A cysteine on a beta strand lay amid the site, with glycines, aliphatic side chains and aromatic rings around it. The target was an alpha-glucosidase from Flavobacteriaceae, possibly a single domain of the enzyme, and the binder was a helical minibinder of 84 residues.

Target sequence: MDESRILNSKMGEYITTARRSKNDWFVGSVMNQKGGVLDIDLNFLEEGKIYEVTFYEDTPETDCKTNPPEAYQIRKAKVKKGDVIKANMAPGGGHCMWIKSE

Starting binder sequence: SQAEILRAFDRNFDIMVRFDDVLERDRDLEEMERILQEARELLEELEGIEVESPLVERFQRFLANYFRAEIDEKEREIEEARNS

Every structure and every effect reported here came from computational prediction, and none was measured.

The binder began with its first and third helices laid against the target's strands, and its F13 and F59 both touched that cysteine, C96. Each candidate was made from the best design so far, called the working design, and compared with it.

Candidate L55F was predicted to be favorable for binding. On the binder's third helix, leucine had packed against target I15 and V30. Phenylalanine kept both and also reached G12, E13 and Y14, so the broader ring probably covered surface that leucine had left open. L55F entered the working design.

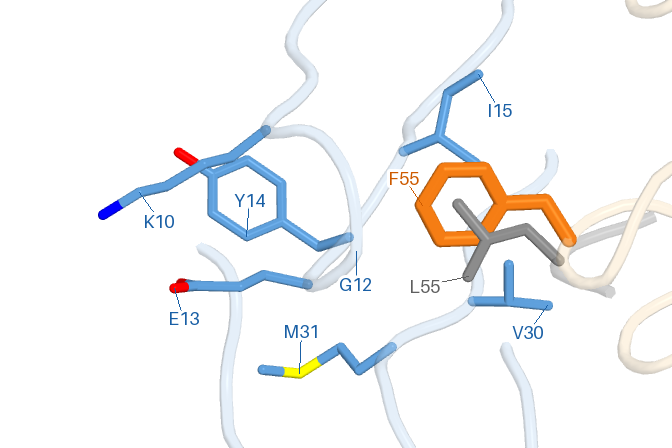
L55F beside target G12, E13, Y14, I15 and V30, with the old side chain gray, the new one orange and target residues blue. These views use one predicted model apiece and draw its polar contacts as dashes; the text goes by what most predictions agree on, which may be fewer bonds.

Versus the working design, the Y66N variant was predicted to be a far weaker binder. The third-helix tyrosine had rested against target Y56, Y72 and I74, and with asparagine no reliable pose emerged. A small polar amide was presumably a poor match for that largely nonpolar patch.

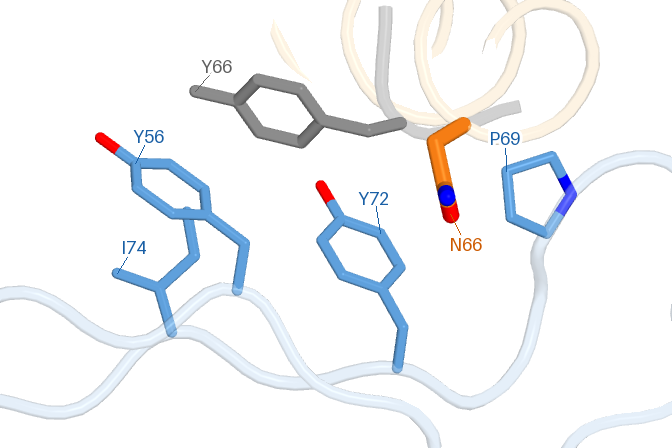
Y66N laid onto the earlier pose, near target Y56, Y72 and I74.

I judged Y66I a heavy loser for predicted binding. Isoleucine held on to target Y56 but not Y72 or I74. Elsewhere, binder F9, F13 and M16 lost touch with target G28, C96 and Y56, respectively. In this setting, the shorter side chain seemed unable to span the patch.

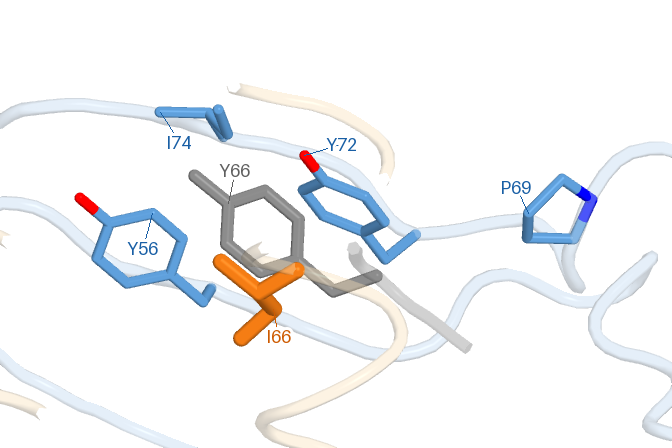
Y66I with target Y56, Y72 and I74.

With F59E and E70Q in place, the target was predicted to be engaged far worse than by the working design. Binder F59 had packed on target G28, V30 and C96, and binder E70 had hydrogen-bonded to target Y72. The pair could not be placed with confidence. Burying a carboxylate where the ring had been was a plausible cost, though neither replacement was tested alone.

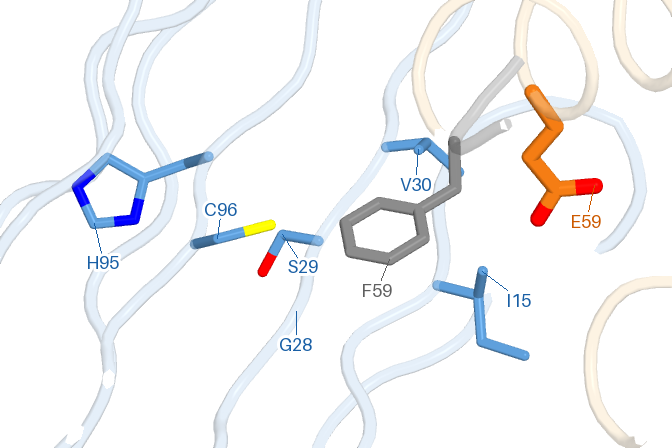
F59E facing target G28, V30 and C96.

Y66L appeared strongly detrimental to predicted binding. No dependable arrangement replaced the tyrosine's packing on target Y56, Y72 and I74. Nonpolar character alone was apparently not enough here.

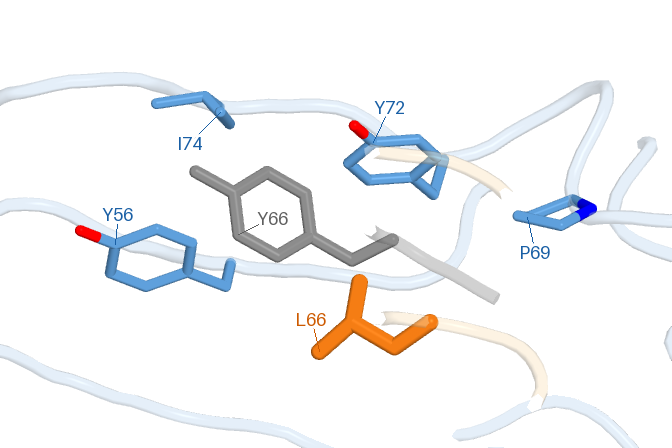
Y66L superimposed on the earlier pose, beside target Y56, Y72 and I74.

Candidate V17L with E70G was computed to be very unfavorable for binding. On the first helix, V17 had fitted against target F26 and W98, while binder E70 had supplied the hydrogen bond to target Y72. The new pose was uncertain. Leucine might have crowded the rings, or glycine might have loosened the helix as it removed that bond.

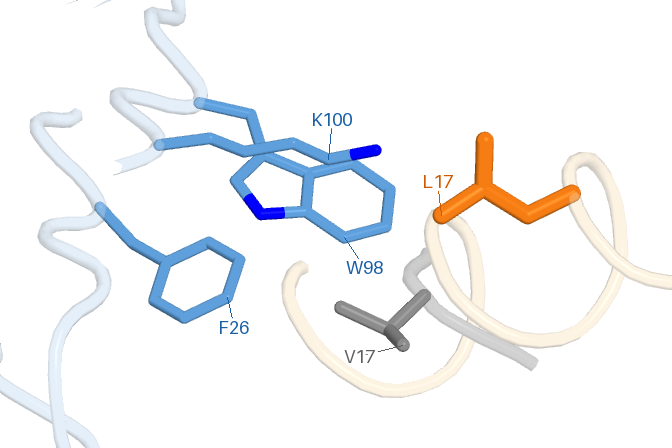
V17L laid onto the earlier pose, near target F26 and W98.

Against the working design, the D14Q and D21P variant was expected to bind far more weakly, and it had no trustworthy pose. Binder D14 had formed a salt bridge with target R19, which neutral glutamine cannot reproduce. Binder D21 had made no steady target contact, but proline could have distorted the first helix. Either might have been responsible.

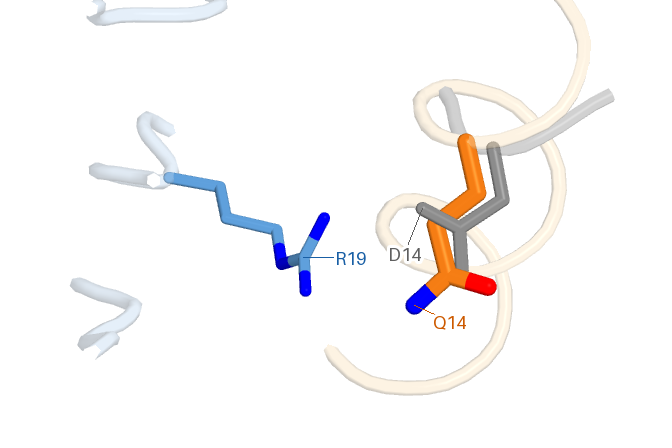
D14Q next to target R19.

I counted F9L as a major loser for modelled binding. The first-helix ring had lain across target I15, T17 and G28, and leucine left the binder without a credible placement. Glycine leaves a low spot on a strand, which the smaller side chain perhaps failed to fill.

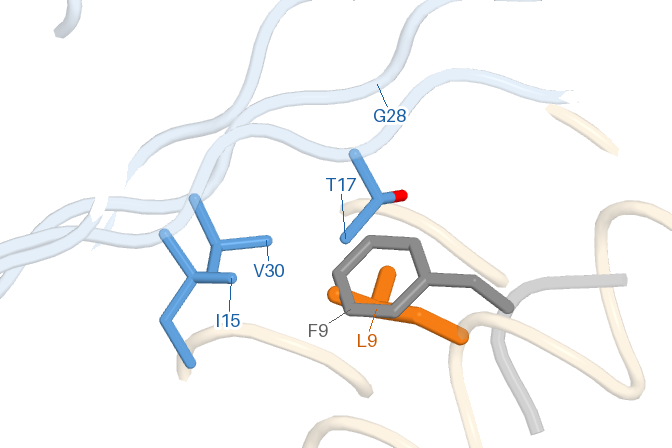
F9L with target I15, T17, G28 and V30.

With D14Q and Y66F, predicted engagement of the target fell far below that of the working design. The candidate gave up the charge that paired with target R19 and the hydroxyl of the ring lying by target Y56, Y72 and I74. Its pose was unresolved. Both candidates containing D14Q had fared badly, which suggested that the salt bridge mattered, but each carried a second replacement.

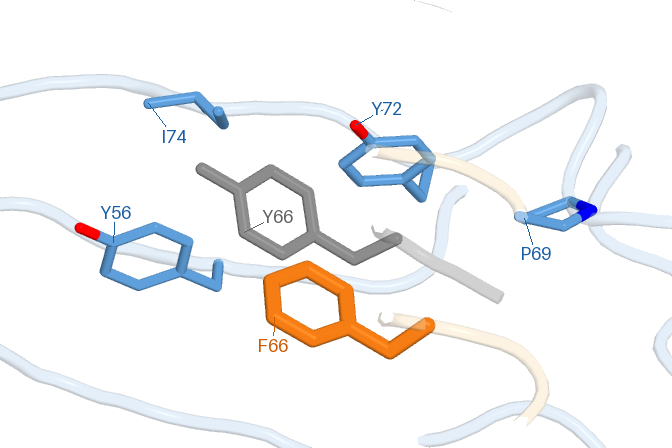
Y66F placed on the earlier pose, among target Y56, Y72 and I74.

D10L appeared highly detrimental to computed binding. The first-helix aspartate had hydrogen-bonded to target S4 and packed on R19, with a backbone hydrogen bond to that arginine as well. The variant had no convincing pose. A leucine side chain cannot accept hydrogen bonds and probably suited this polar corner poorly.

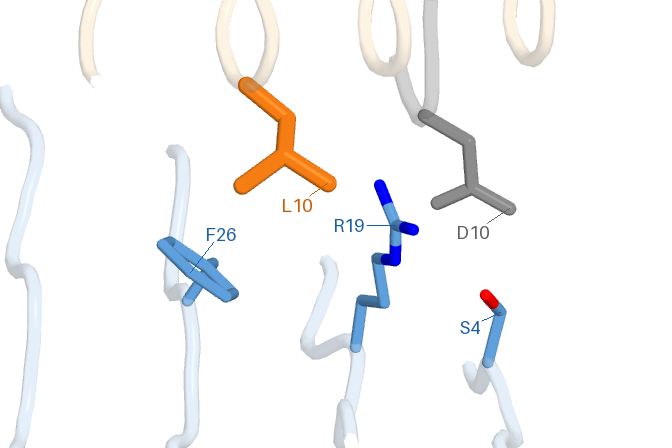
D10L overlaid on the earlier pose, near target S4 and R19.

Candidate F62E was predicted to be strongly unfavorable for binding. The third-helix ring had packed against target Y56 and the stretch of G93, G94 and H95. Glutamate yielded no reliable complex, plausibly because it traded a broad, flat face for a charge that is costly to shield from water.

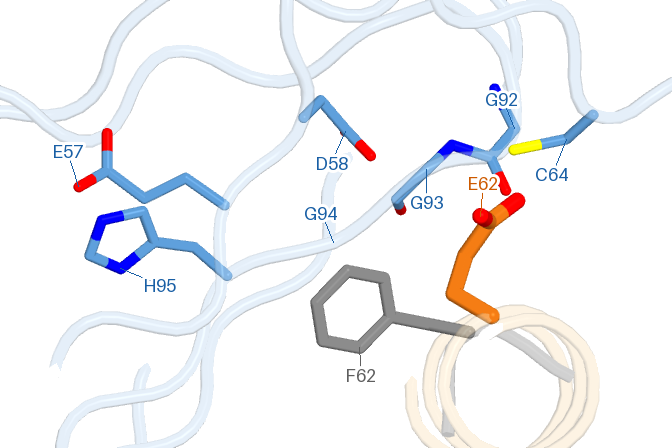
F62E laid onto the earlier pose, by target D58, G93, G94 and H95.

Versus the working design, the D20N variant was predicted to be an about equally good binder. On the first helix, asparagine retained the hydrogen bond to target Y56 and the packing on W98, so the negative charge seemed dispensable. Packing on Y56 lapsed for both this residue and binder M16, and binder F9 and F55 slipped off target G28 and G12, at no evident cost. The working design kept D20.

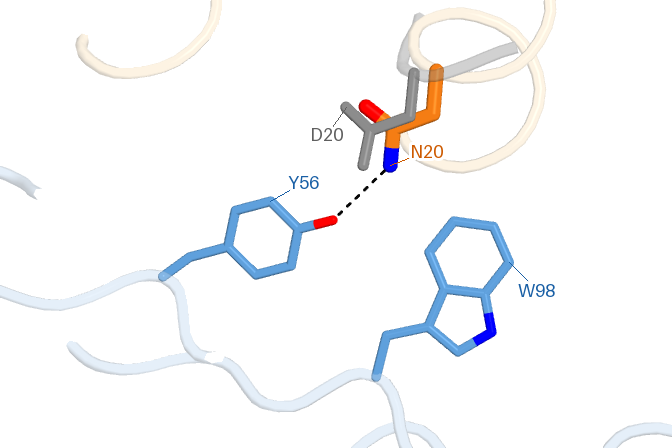
D20N with target Y56 and W98.

I rated F62L with E70F a large loser for predicted binding. The ring against target Y56 and G93 to H95 was gone, as was the glutamate that bonded to target Y72. No firm pose remained to show how the cost was shared between them.

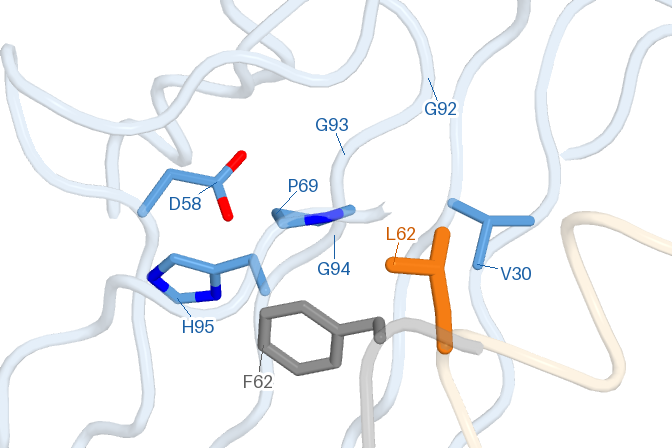
F62L near target G93, G94 and H95.

With L6F and F9L in place, the target was engaged far worse in the prediction than by the working design. Binder L6 had packed on target S4, R5, I6 and T17, next to F9 on I15, T17 and G28. The pair could not be positioned reliably. F9L had been very costly alone, so this showed only that a ring one turn earlier did not rescue it.

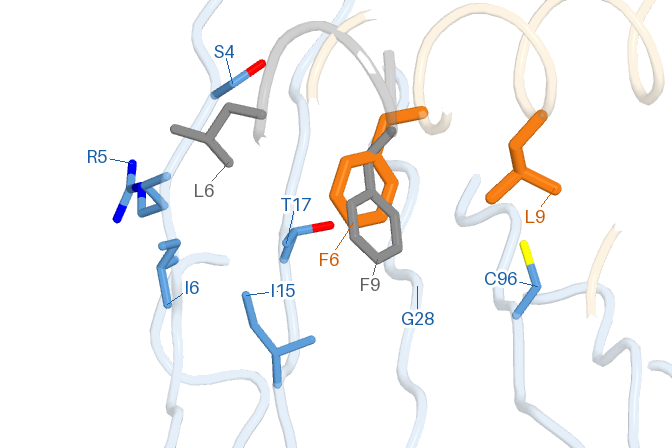
L6F and F9L set on the earlier pose, against target S4, R5, I6, I15, T17 and G28.

F62M appeared severely detrimental to modelled binding, and it too lacked a dependable pose. Methionine is nonpolar and flexible, yet did not stand in for the ring against target Y56 and G93 to H95. Taken with the glutamate and leucine results, this suggested that the glycine-rich surface favored a flat aromatic face.

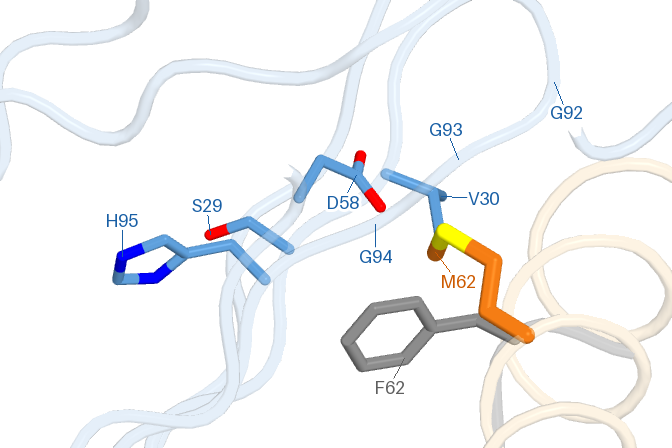
F62M superimposed on the earlier pose, beside target G93, G94 and H95.

Candidate Y66I with E70R was predicted to be favorable for binding. Binder I66 touched only target Y72, while R70 exchanged the glutamate's hydrogen bond for packing on Y72 and I74. Binder E73 gained a hydrogen bond to Y72, and F55 lost contact with target G12. Since Y66I alone had done so badly on the same background, E70R made the difference, perhaps because its long side chain covered surface the tyrosine had vacated. E70R was never tried with Y66 retained. Both replacements joined the working design.

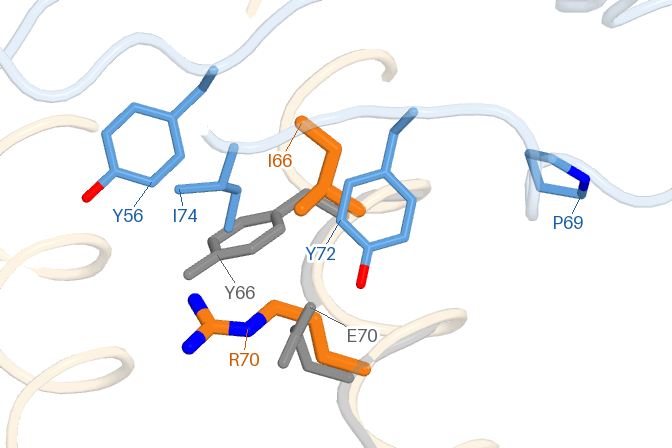
Y66I and E70R with target Y56, Y72 and I74.

Versus that working design, the A69G variant was predicted to be the stronger binder. The third-helix alanine had packed on target E70 and Y72, whereas glycine only grazed Y72. Binder N65 now packed on target E70 and hydrogen-bonded to its backbone, and binder I66 reached target Y56. Removing the methyl group may have let the helix settle against this loop, outweighing glycine's usual cost to helix stability. A69G was kept.

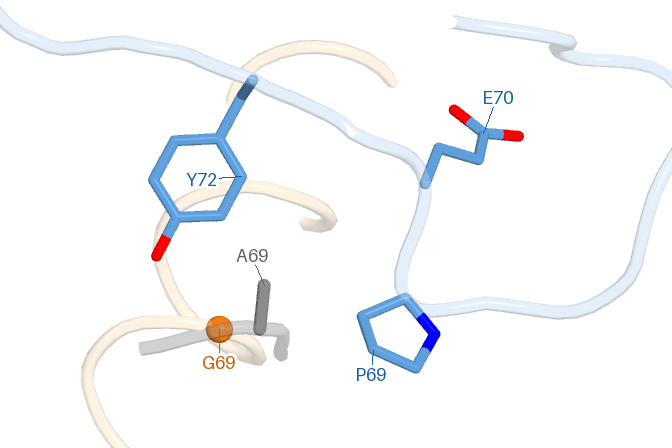
A69G beside target P69, E70 and Y72.

The best design overall carried L55F, Y66I, A69G and E70R. It had a confidently modelled interface and was predicted to bind far better than the starting design.

Final binder sequence: SQAEILRAFDRNFDIMVRFDDVLERDRDLEEMERILQEARELLEELEGIEVESPFVERFQRFLANIFRGRIDEKEREIEEARNS

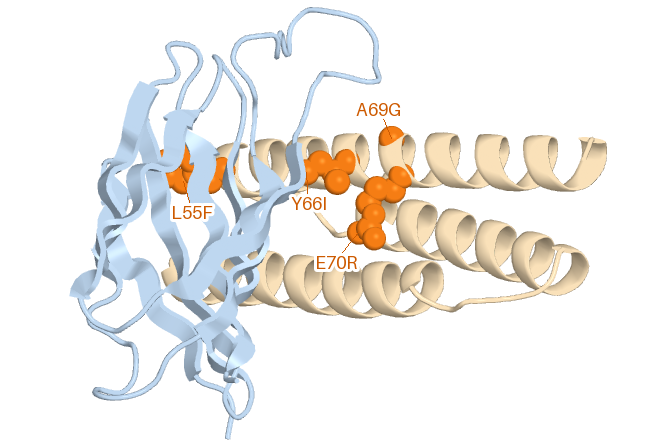
The final complex, with the target pale blue, the binder pale orange and side chains that differ from the start as orange spheres.

For this target, the predictions favored flat rings over the strands and their glycines: binder F9 by target T17 and G28, F62 by Y56, G94 and H95, and F55 along E13 to I15. Binder F13 and F59 covered target G28 and C96, with L6, M16 and V17 adding nonpolar packing, though none of these was tested by a single replacement. At the polar edge, the predictions favored keeping binder D10 by target S4 and, less certainly, D14 by R19. Binder position 20 accepted an acid or an amide.

Around target Y72, the predictions favored a combination on the binder, with isoleucine at 66, arginine at 70 and glycine at 69. The choices they argued against were a smaller side chain at 9, a charged or nonaromatic one at 62, leucine in place of the acid at 10, and replacing Y66 without compensation nearby.